Side-chain replacements in a minibinder against an Rrf2 family regulator

The target was an Rrf2 family transcriptional regulator, or possibly one domain of it, with this sequence: MKYSLQLSDAIHILAYIHIFQGTDLLSSDMIASSIETNPTNVRKIMSQLKKADLIHTTSGKPTPVLAKAPENINLLEIYRSIEGNTNLIQVDPKTNPNCVVGANIQEVLAATYSRLQKKVEEEMTVITLDGLIKQIALSEKEKRPENQPLVEKFL

The starting design was a minibinder of 73 residues: GEFSEEFRELAKNPPLFVRYVMAGLGAEEEDYEELLRMEQELRRENGGKPLTDEQKREFIRRAFEYHRRKKAQ

The two are predicted to dock like this:
Amino acid sequence: MKYSLQLSDAIHILAYIHIFQGTDLLSSDMIASSIETNPTNVRKIMSQLKKADLIHTTSGKPTPVLAKAPENINLLEIYRSIEGNTNLIQVDPKTNPNCVVGANIQEVLAATYSRLQKKVEEEMTVITLDGLIKQIALSEKEKRPENQPLVEKFL
Amino acid sequence: GEFSEEFRELAKNPPLFVRYVMAGLGAEEEDYEELLRMEQELRRENGGKPLTDEQKREFIRRAFEYHRRKKAQ
């Protein structure tokens, strides 16, 4: 699987919007600079987040806001906004149906991967954006103590 | 949009304000002195008083342009 960084970028966008809320730092160009991606990718992900009711935007204004408090946004919601109902682990759809293994392995692995997916989703439900932002703020404070005044409200 | 009260209060402390904008842009420590000088230029246009909201927007615009040009080098 060629894995996607879109989930990571979505979390980055949400955290950035919350941390810099009430400022003029929220344009897609500035968010893209923070991630080191292009503004088109940021706008694509923001459109997905908006459709999932995780952010609200105003047409033509760089003023996105979280649609609800970060403690009420969990990682599963963010994952679903980007990947829909797609599982993290994929079964190979092309196996030889005339082989004892090939004829049966897809459904066997589908069942196994479904159990793993359920456990991952359970964990994603308890990981909140608020918790991730607190860890970002703690890490910044340790790495750059002079920035404590900039992040302490998120601790 | 309107700036938050917290951001307006932060902007009354130019060194902290400049570092806040740098933290959002991902600017490096070596850019601090030039960005502070840019903030001071805007304050001088306002008689040394705290930046107006329009001046805050202008500073952010100039800081982003400076950051973008430097990264393109």

The site centered on a target loop running from Q21 to L25. Helices around it presented Y16, I19 and F20, then D29, M30 and S33, and, from much later in the chain, N147, P149, L150 and K153.

At the start, binder F3 and F7 lay against target T23, while binder S4 made a backbone hydrogen bond with target G22. The binder's second helix brought L16, Y20, G24 and L25 to the site, and its fourth brought R57, I60, F64 and H67. Salt bridges joined binder E6 to target K153 and binder K71 to target E36.

All structures and binding effects here were computed, and none was measured. A script made each candidate from the working design, the best one so far, and the two were then compared. Replacements always refer to the binder.

The first candidate, R57V in the fourth helix, ranked lower than the starting design. Valine still touched target D24, as arginine had, but binder L25 lost its contact with target M30. A long, positive side chain may be a better neighbor for that aspartate than a short, branched one.

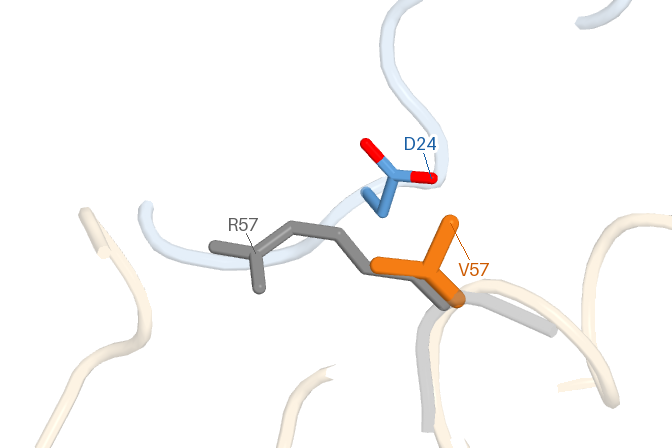
R57V beside target D24, with the old side chain in gray, the new one in orange and target residues in blue. In every panel, a dashed line is a polar contact in that particular model; the text counts only contacts that most of the models share.

With F7N, in the first helix, predicted binding was greatly reduced. The phenylalanine had rested on target T23, and with asparagine the binder could not be placed reliably. That left no new contacts to interpret, though a small polar amide is plausibly a poor substitute for a ring covering the threonine.

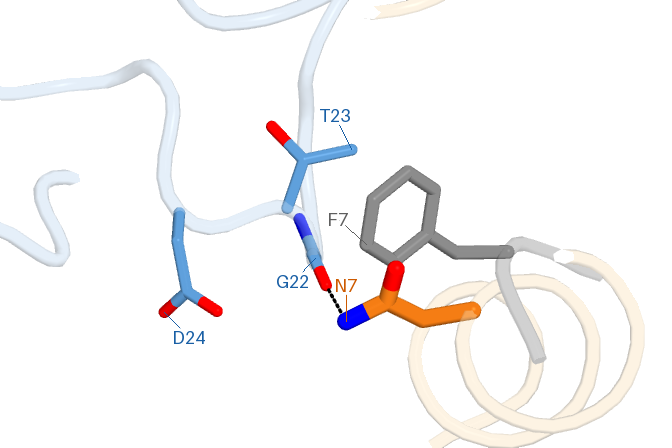
F7N with target G22, T23 and D24.

F3S, in the binder's opening loop, was predicted to impair binding. The ring had covered target T23 and D24, whereas serine found no lasting partner. Binder F7 picked up target D24 and binder V21 reached target L25, but binder I60 let go of target M30. The rearrangement apparently did not make up for the missing nonpolar bulk.

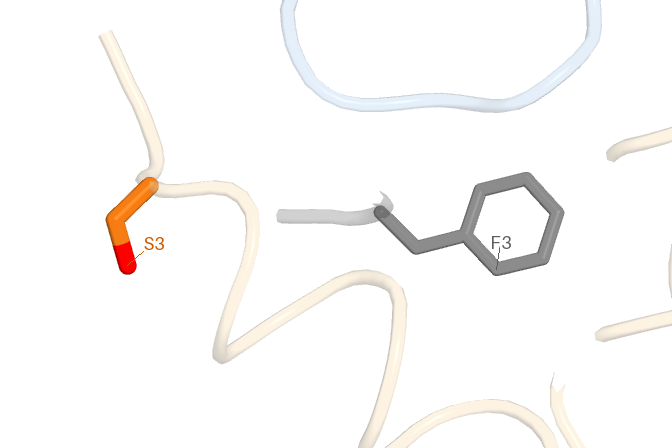
F3S, with the old binder laid onto the new pose.

G24A, in the second helix, left predicted binding essentially unchanged. Alanine kept the backbone hydrogen bond to target Y16 and added packing against target F20 and L25. Meanwhile, binder L25 parted from target M30, and binder H67 lost its hydrogen bond to target S33. Gains and losses may have cancelled, and the glycine was retained.

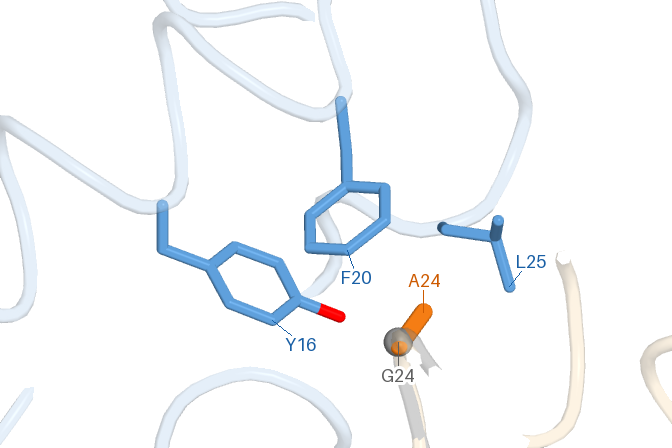
G24A with target Y16, F20 and L25.

One position earlier, A23L ranked far higher. Alanine had only grazed target F20 and L150, but leucine settled against target N147 and L150, and binder L10 came into contact with L150 as well. The longer side chain probably filled spare room and helped bury that target leucine. This candidate became the working design.

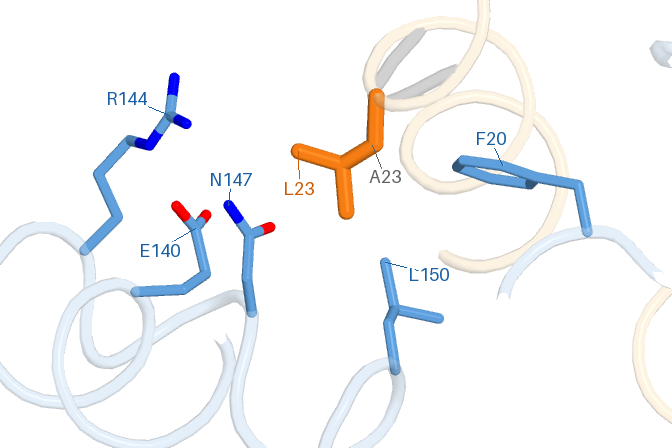
A23L with target F20, E140, R144, N147 and L150.

Predicted binding was about the same after E2D. Both acids merely brushed target G22 from the opening loop, so shortening the side chain while keeping its charge had little to disturb. The replacement was not carried forward.

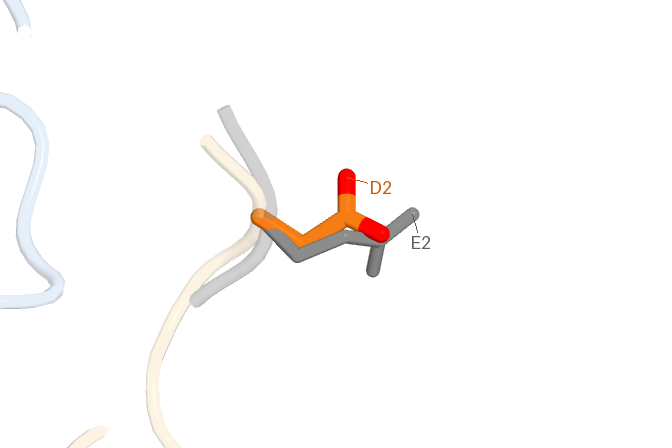
A close view of E2D in the binder.

A candidate combining F3L, L25K and F64I ranked far lower, with no dependable placement on the target. In the working design, binder F3 had met target T23 and D24, binder L25 had met target L25 and M30, and binder F64 had met target D29, M30 and S33. Putting a charged lysine against leucine and methionine could have been costly, but its effect could not be separated from the loss of the rings.

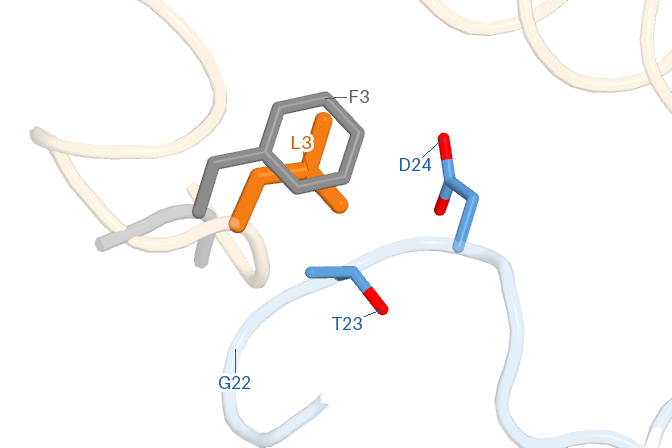
F3L with target G22, T23 and D24.

Together, S4K, Y20V and G24W were predicted to impair binding severely, and the bound arrangement became uncertain. Binder S4 and G24 had supplied backbone hydrogen bonds, while Y20 had bonded to the backbone of target I19 and nestled among target F20, T23, L25 and L150. Valine may have left a hollow there, and tryptophan may have crowded a spot that had tolerated alanine. Neither was tested alone.

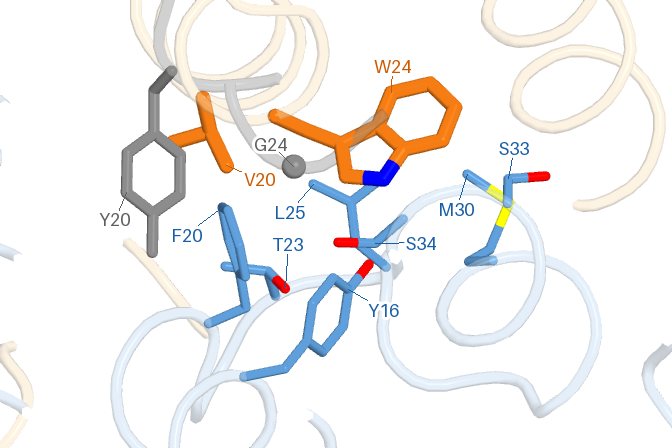
G24W and Y20V with target Y16, F20, T23, L25, M30, S33 and S34.

I60L, in the fourth helix, sharply reduced predicted binding. Isoleucine had spanned target D24, L25 and M30, and leucine no longer reached M30. Binder L25 also came away from target L25 and M30. Isoleucine and leucine differ only in where they branch, which suggests that this hydrophobic cluster depended on a precise shape.

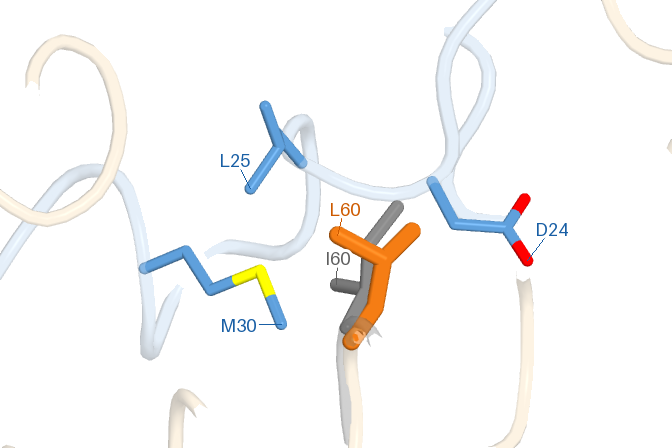
I60L with target D24, L25 and M30.

The same I60L, joined by E2M and L16V, ranked far lower than the working design. Methionine skimmed target G22 just as glutamate had, and L60 again missed target M30. Binder L16 had leaned on target P149 and L150, but the shorter valine hardly reached L150. Binder L10 lost target L150, binder L25 lost target M30, and binder Y20 lost its hydrogen bond. Since I60L alone had caused a large drop, the cost of the other replacements remained unclear.

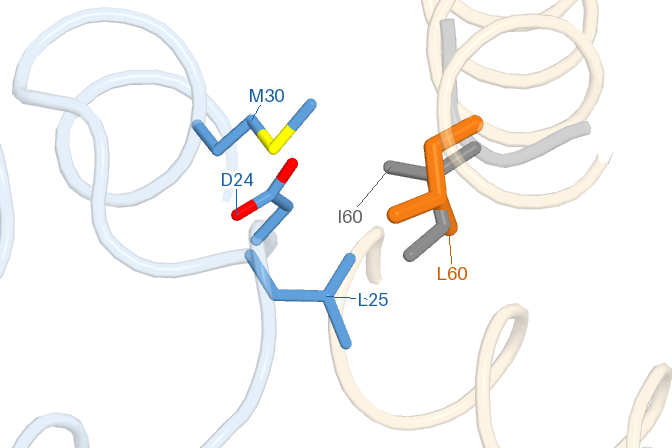
I60L in the combined candidate, with target D24, L25 and M30.

F7Y reduced predicted binding. Tyrosine sat on target T23 as phenylalanine had, but the hydrogen bond from binder Y20 to target I19 disappeared. The added hydroxyl may have shifted the local fit or been awkward to bury, although keeping a ring here did less harm than asparagine had.

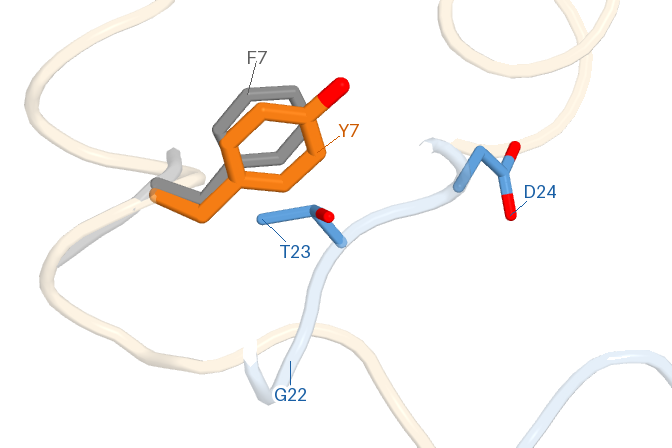
F7Y with target G22, T23 and D24.

The opposite exchange in the second helix, Y20F, improved predicted binding and entered the working design. The ring stayed against target F20, T23 and L150, while giving up both its contact with target L25 and the hydrogen bond to target I19. Those losses do not explain a gain. One possibility is that the bond had never repaid the cost of taking the hydroxyl out of water in such nonpolar surroundings.

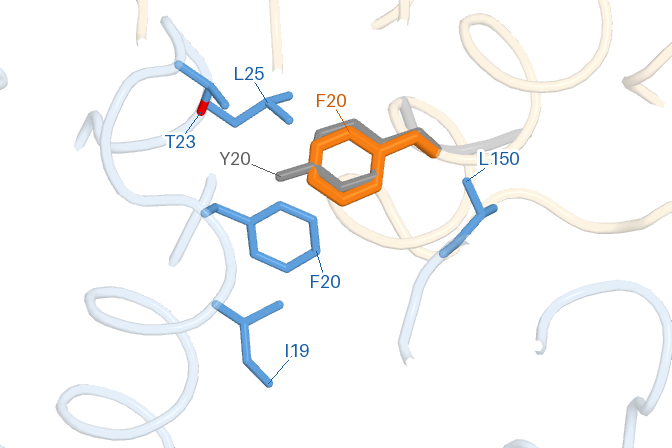
Y20F with target I19, F20, T23, L25 and L150.

The combination of F3L, A27M and L35M ranked higher, and all three were carried forward. Leucine at position 3 held on to target T23 but not D24. Binder positions 27, in a loop, and 35, in the third helix, had no consistent contact with the target before or after. The contacts therefore offered no explanation, and no single replacement could be credited. The result did show that F3L, earlier part of a much lower-ranked candidate, could be accommodated.

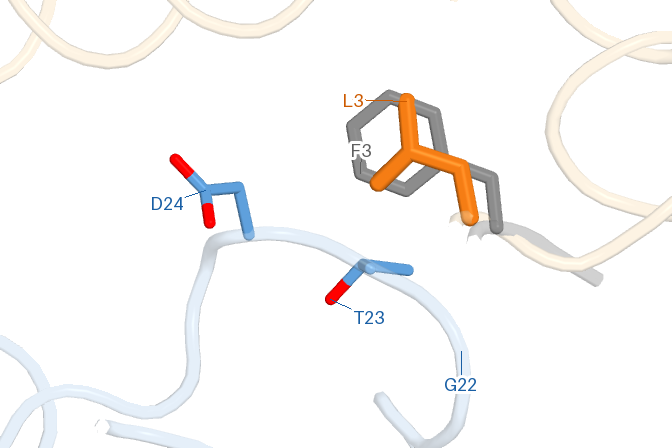
F3L, from the candidate with A27M and L35M, beside target G22, T23 and D24.

Predicted binding was greatly reduced by L3A, F7D and F64P together, and no trustworthy complex emerged. Binder L3 and F7 had both covered target T23, and F64 had lain across target D29, M30 and S33. Each replacement had a possible drawback: alanine removed bulk, aspartate brought negative charge toward target D24, and proline tends to break a helix.

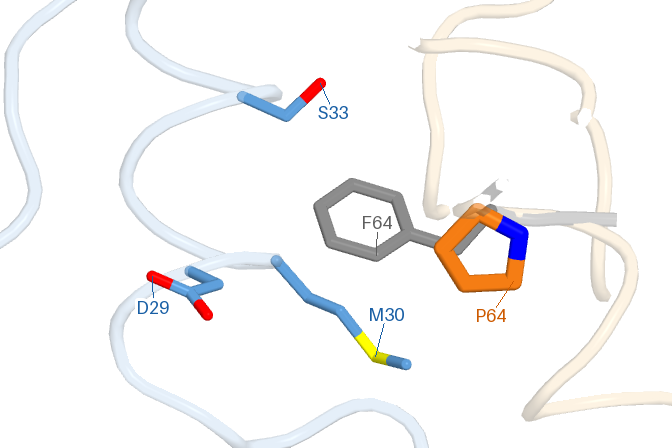
F64P with target D29, M30 and S33.

On its own, F64R ranked far lower. Arginine kept the packing against target D29 and M30, lost that against S33, and formed a salt bridge with D29. Binder R57 also gained a salt bridge, to target D24. The new charge pairs apparently could not replace a flat, nonpolar ring on this target helix, perhaps because water competes well for charges at a protein's surface.

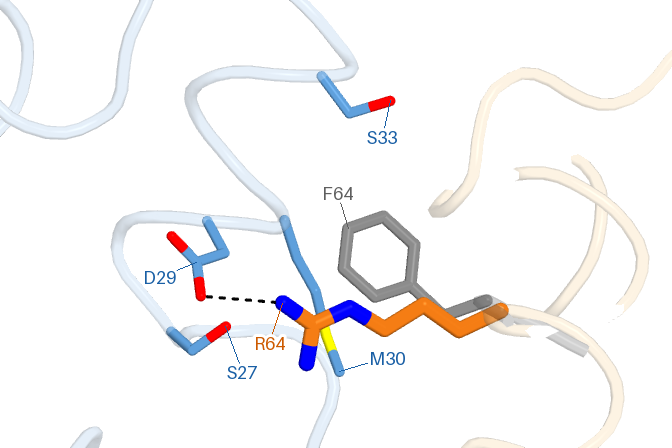
F64R with target S27, D29, M30 and S33.

S4R, in the opening loop, was predicted to impair binding. Arginine preserved serine's packing and backbone hydrogen bond with target G22, and added a hydrogen bond to the backbone of target Q21. It also placed a positive charge near target K153, and that repulsion may have outweighed the extra bond.

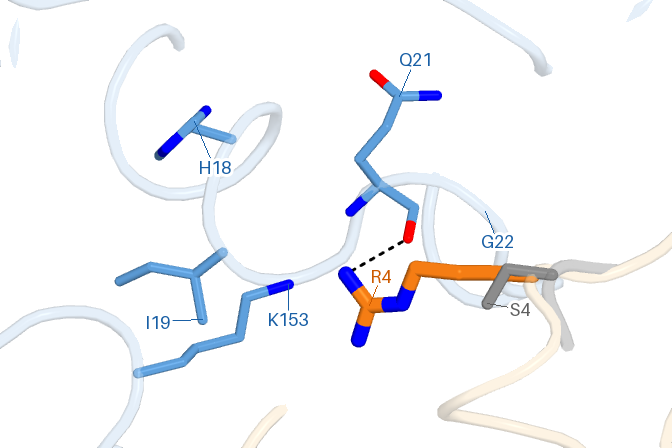
S4R with target H18, I19, Q21, G22 and K153.

The candidate carrying F7E ranked far lower. Glutamate still touched target T23, but its charge sat close to that of target D24. Binder L3 lost target T23 and binder L10 lost target L150, although binder F20 gained target L25. Repulsion probably added to the cost of losing the ring, in line with the other polar replacements at position 7.

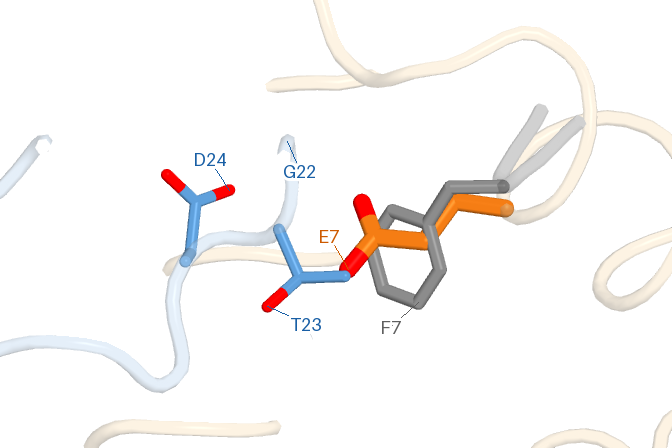
F7E with target G22, T23 and D24.

With F20Q, predicted binding was reduced. Glutamine touched target F20 and L150, the same partners phenylalanine had in the working design. Target D24 even gained a contact with binder L3 and a salt bridge with binder R57. The contacts alone did not account for the drop, but a preference for a wholly nonpolar ring would fit both this result and Y20F.

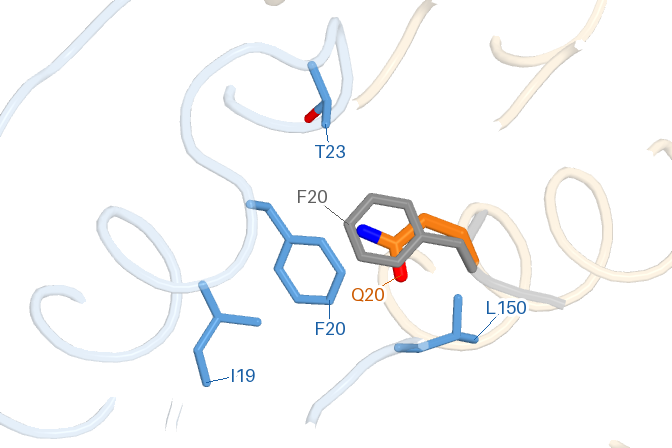
F20Q with target I19, F20, T23 and L150.

L3H, E6Y and G24I together greatly reduced predicted binding and left the binder's position unresolved. Before the change, binder L3 had touched target T23, E6 had paired with target K153, and G24 had bonded through its backbone to target Y16. A more polar residue at 3, the missing charge at 6 or crowding at 24 could each have contributed.

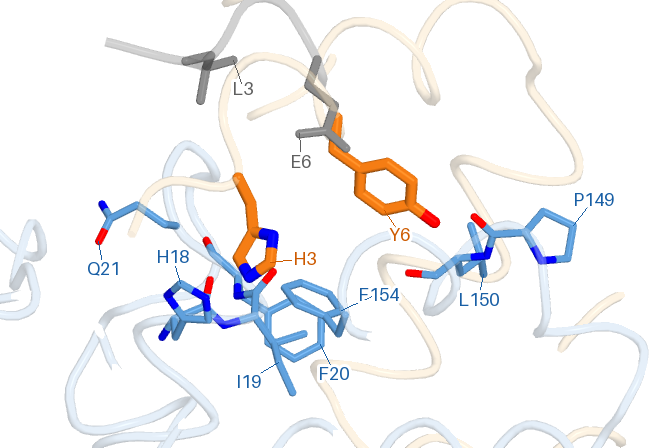
L3H and E6Y, laid onto the earlier design's pose, with target H18, I19, F20, Q21, P149, L150 and F154.

The best design overall carried F3L, Y20F, A23L, A27M and L35M. It ranked far higher than the start, and its interface was predicted with confidence. Its sequence was: GELSEEFRELAKNPPLFVRFVMLGLGMEEEDYEEMLRMEQELRRENGGKPLTDEQKREFIRRAFEYHRRKKAQ

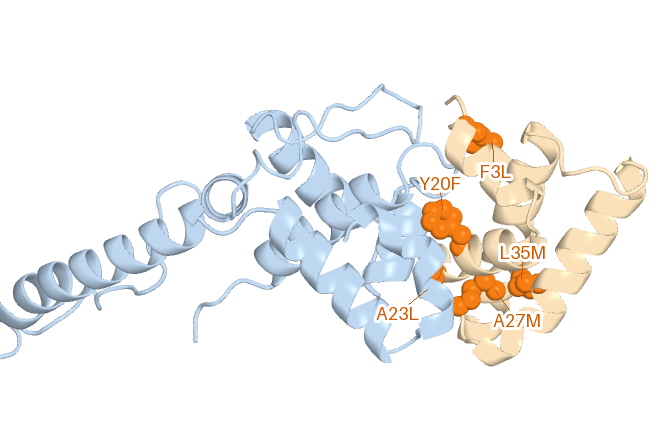
The whole final complex, with the target in pale blue, the binder in pale orange and the side chains that differ from the start as orange spheres.

Against this target, the predictions favored closely fitted nonpolar side chains. Around target L150, that meant leucine at binder position 23, the clearest single gain, alongside the existing L10 and L16. At binder position 20, facing target F20 and L150, phenylalanine was preferred to tyrosine or glutamine. Over target T23, they favored phenylalanine at binder position 7 and a sizeable hydrophobic residue, leucine or phenylalanine, at 3. Around target L25 and M30, the favored set was binder L25, isoleucine at 60 and phenylalanine at 64.

The best design also kept serine at 4 and glycine at 24, whose backbones bonded to target G22 and Y16, with alanine tolerated at 24. Arginine was preferred to valine at 57, beside target D24. The salt bridges from binder E6 to target K153 and from binder K71 to target E36 remained, though neither was tested in isolation.

The predictions argued against polar replacements at binder positions 3, 7, 20 and 64, against like charges next to target D24 or K153, and against even the modest change of branching from isoleucine to leucine at 60. They did not favor an extra hydrogen bond or salt bridge when it came with repulsion or at the expense of nonpolar fit.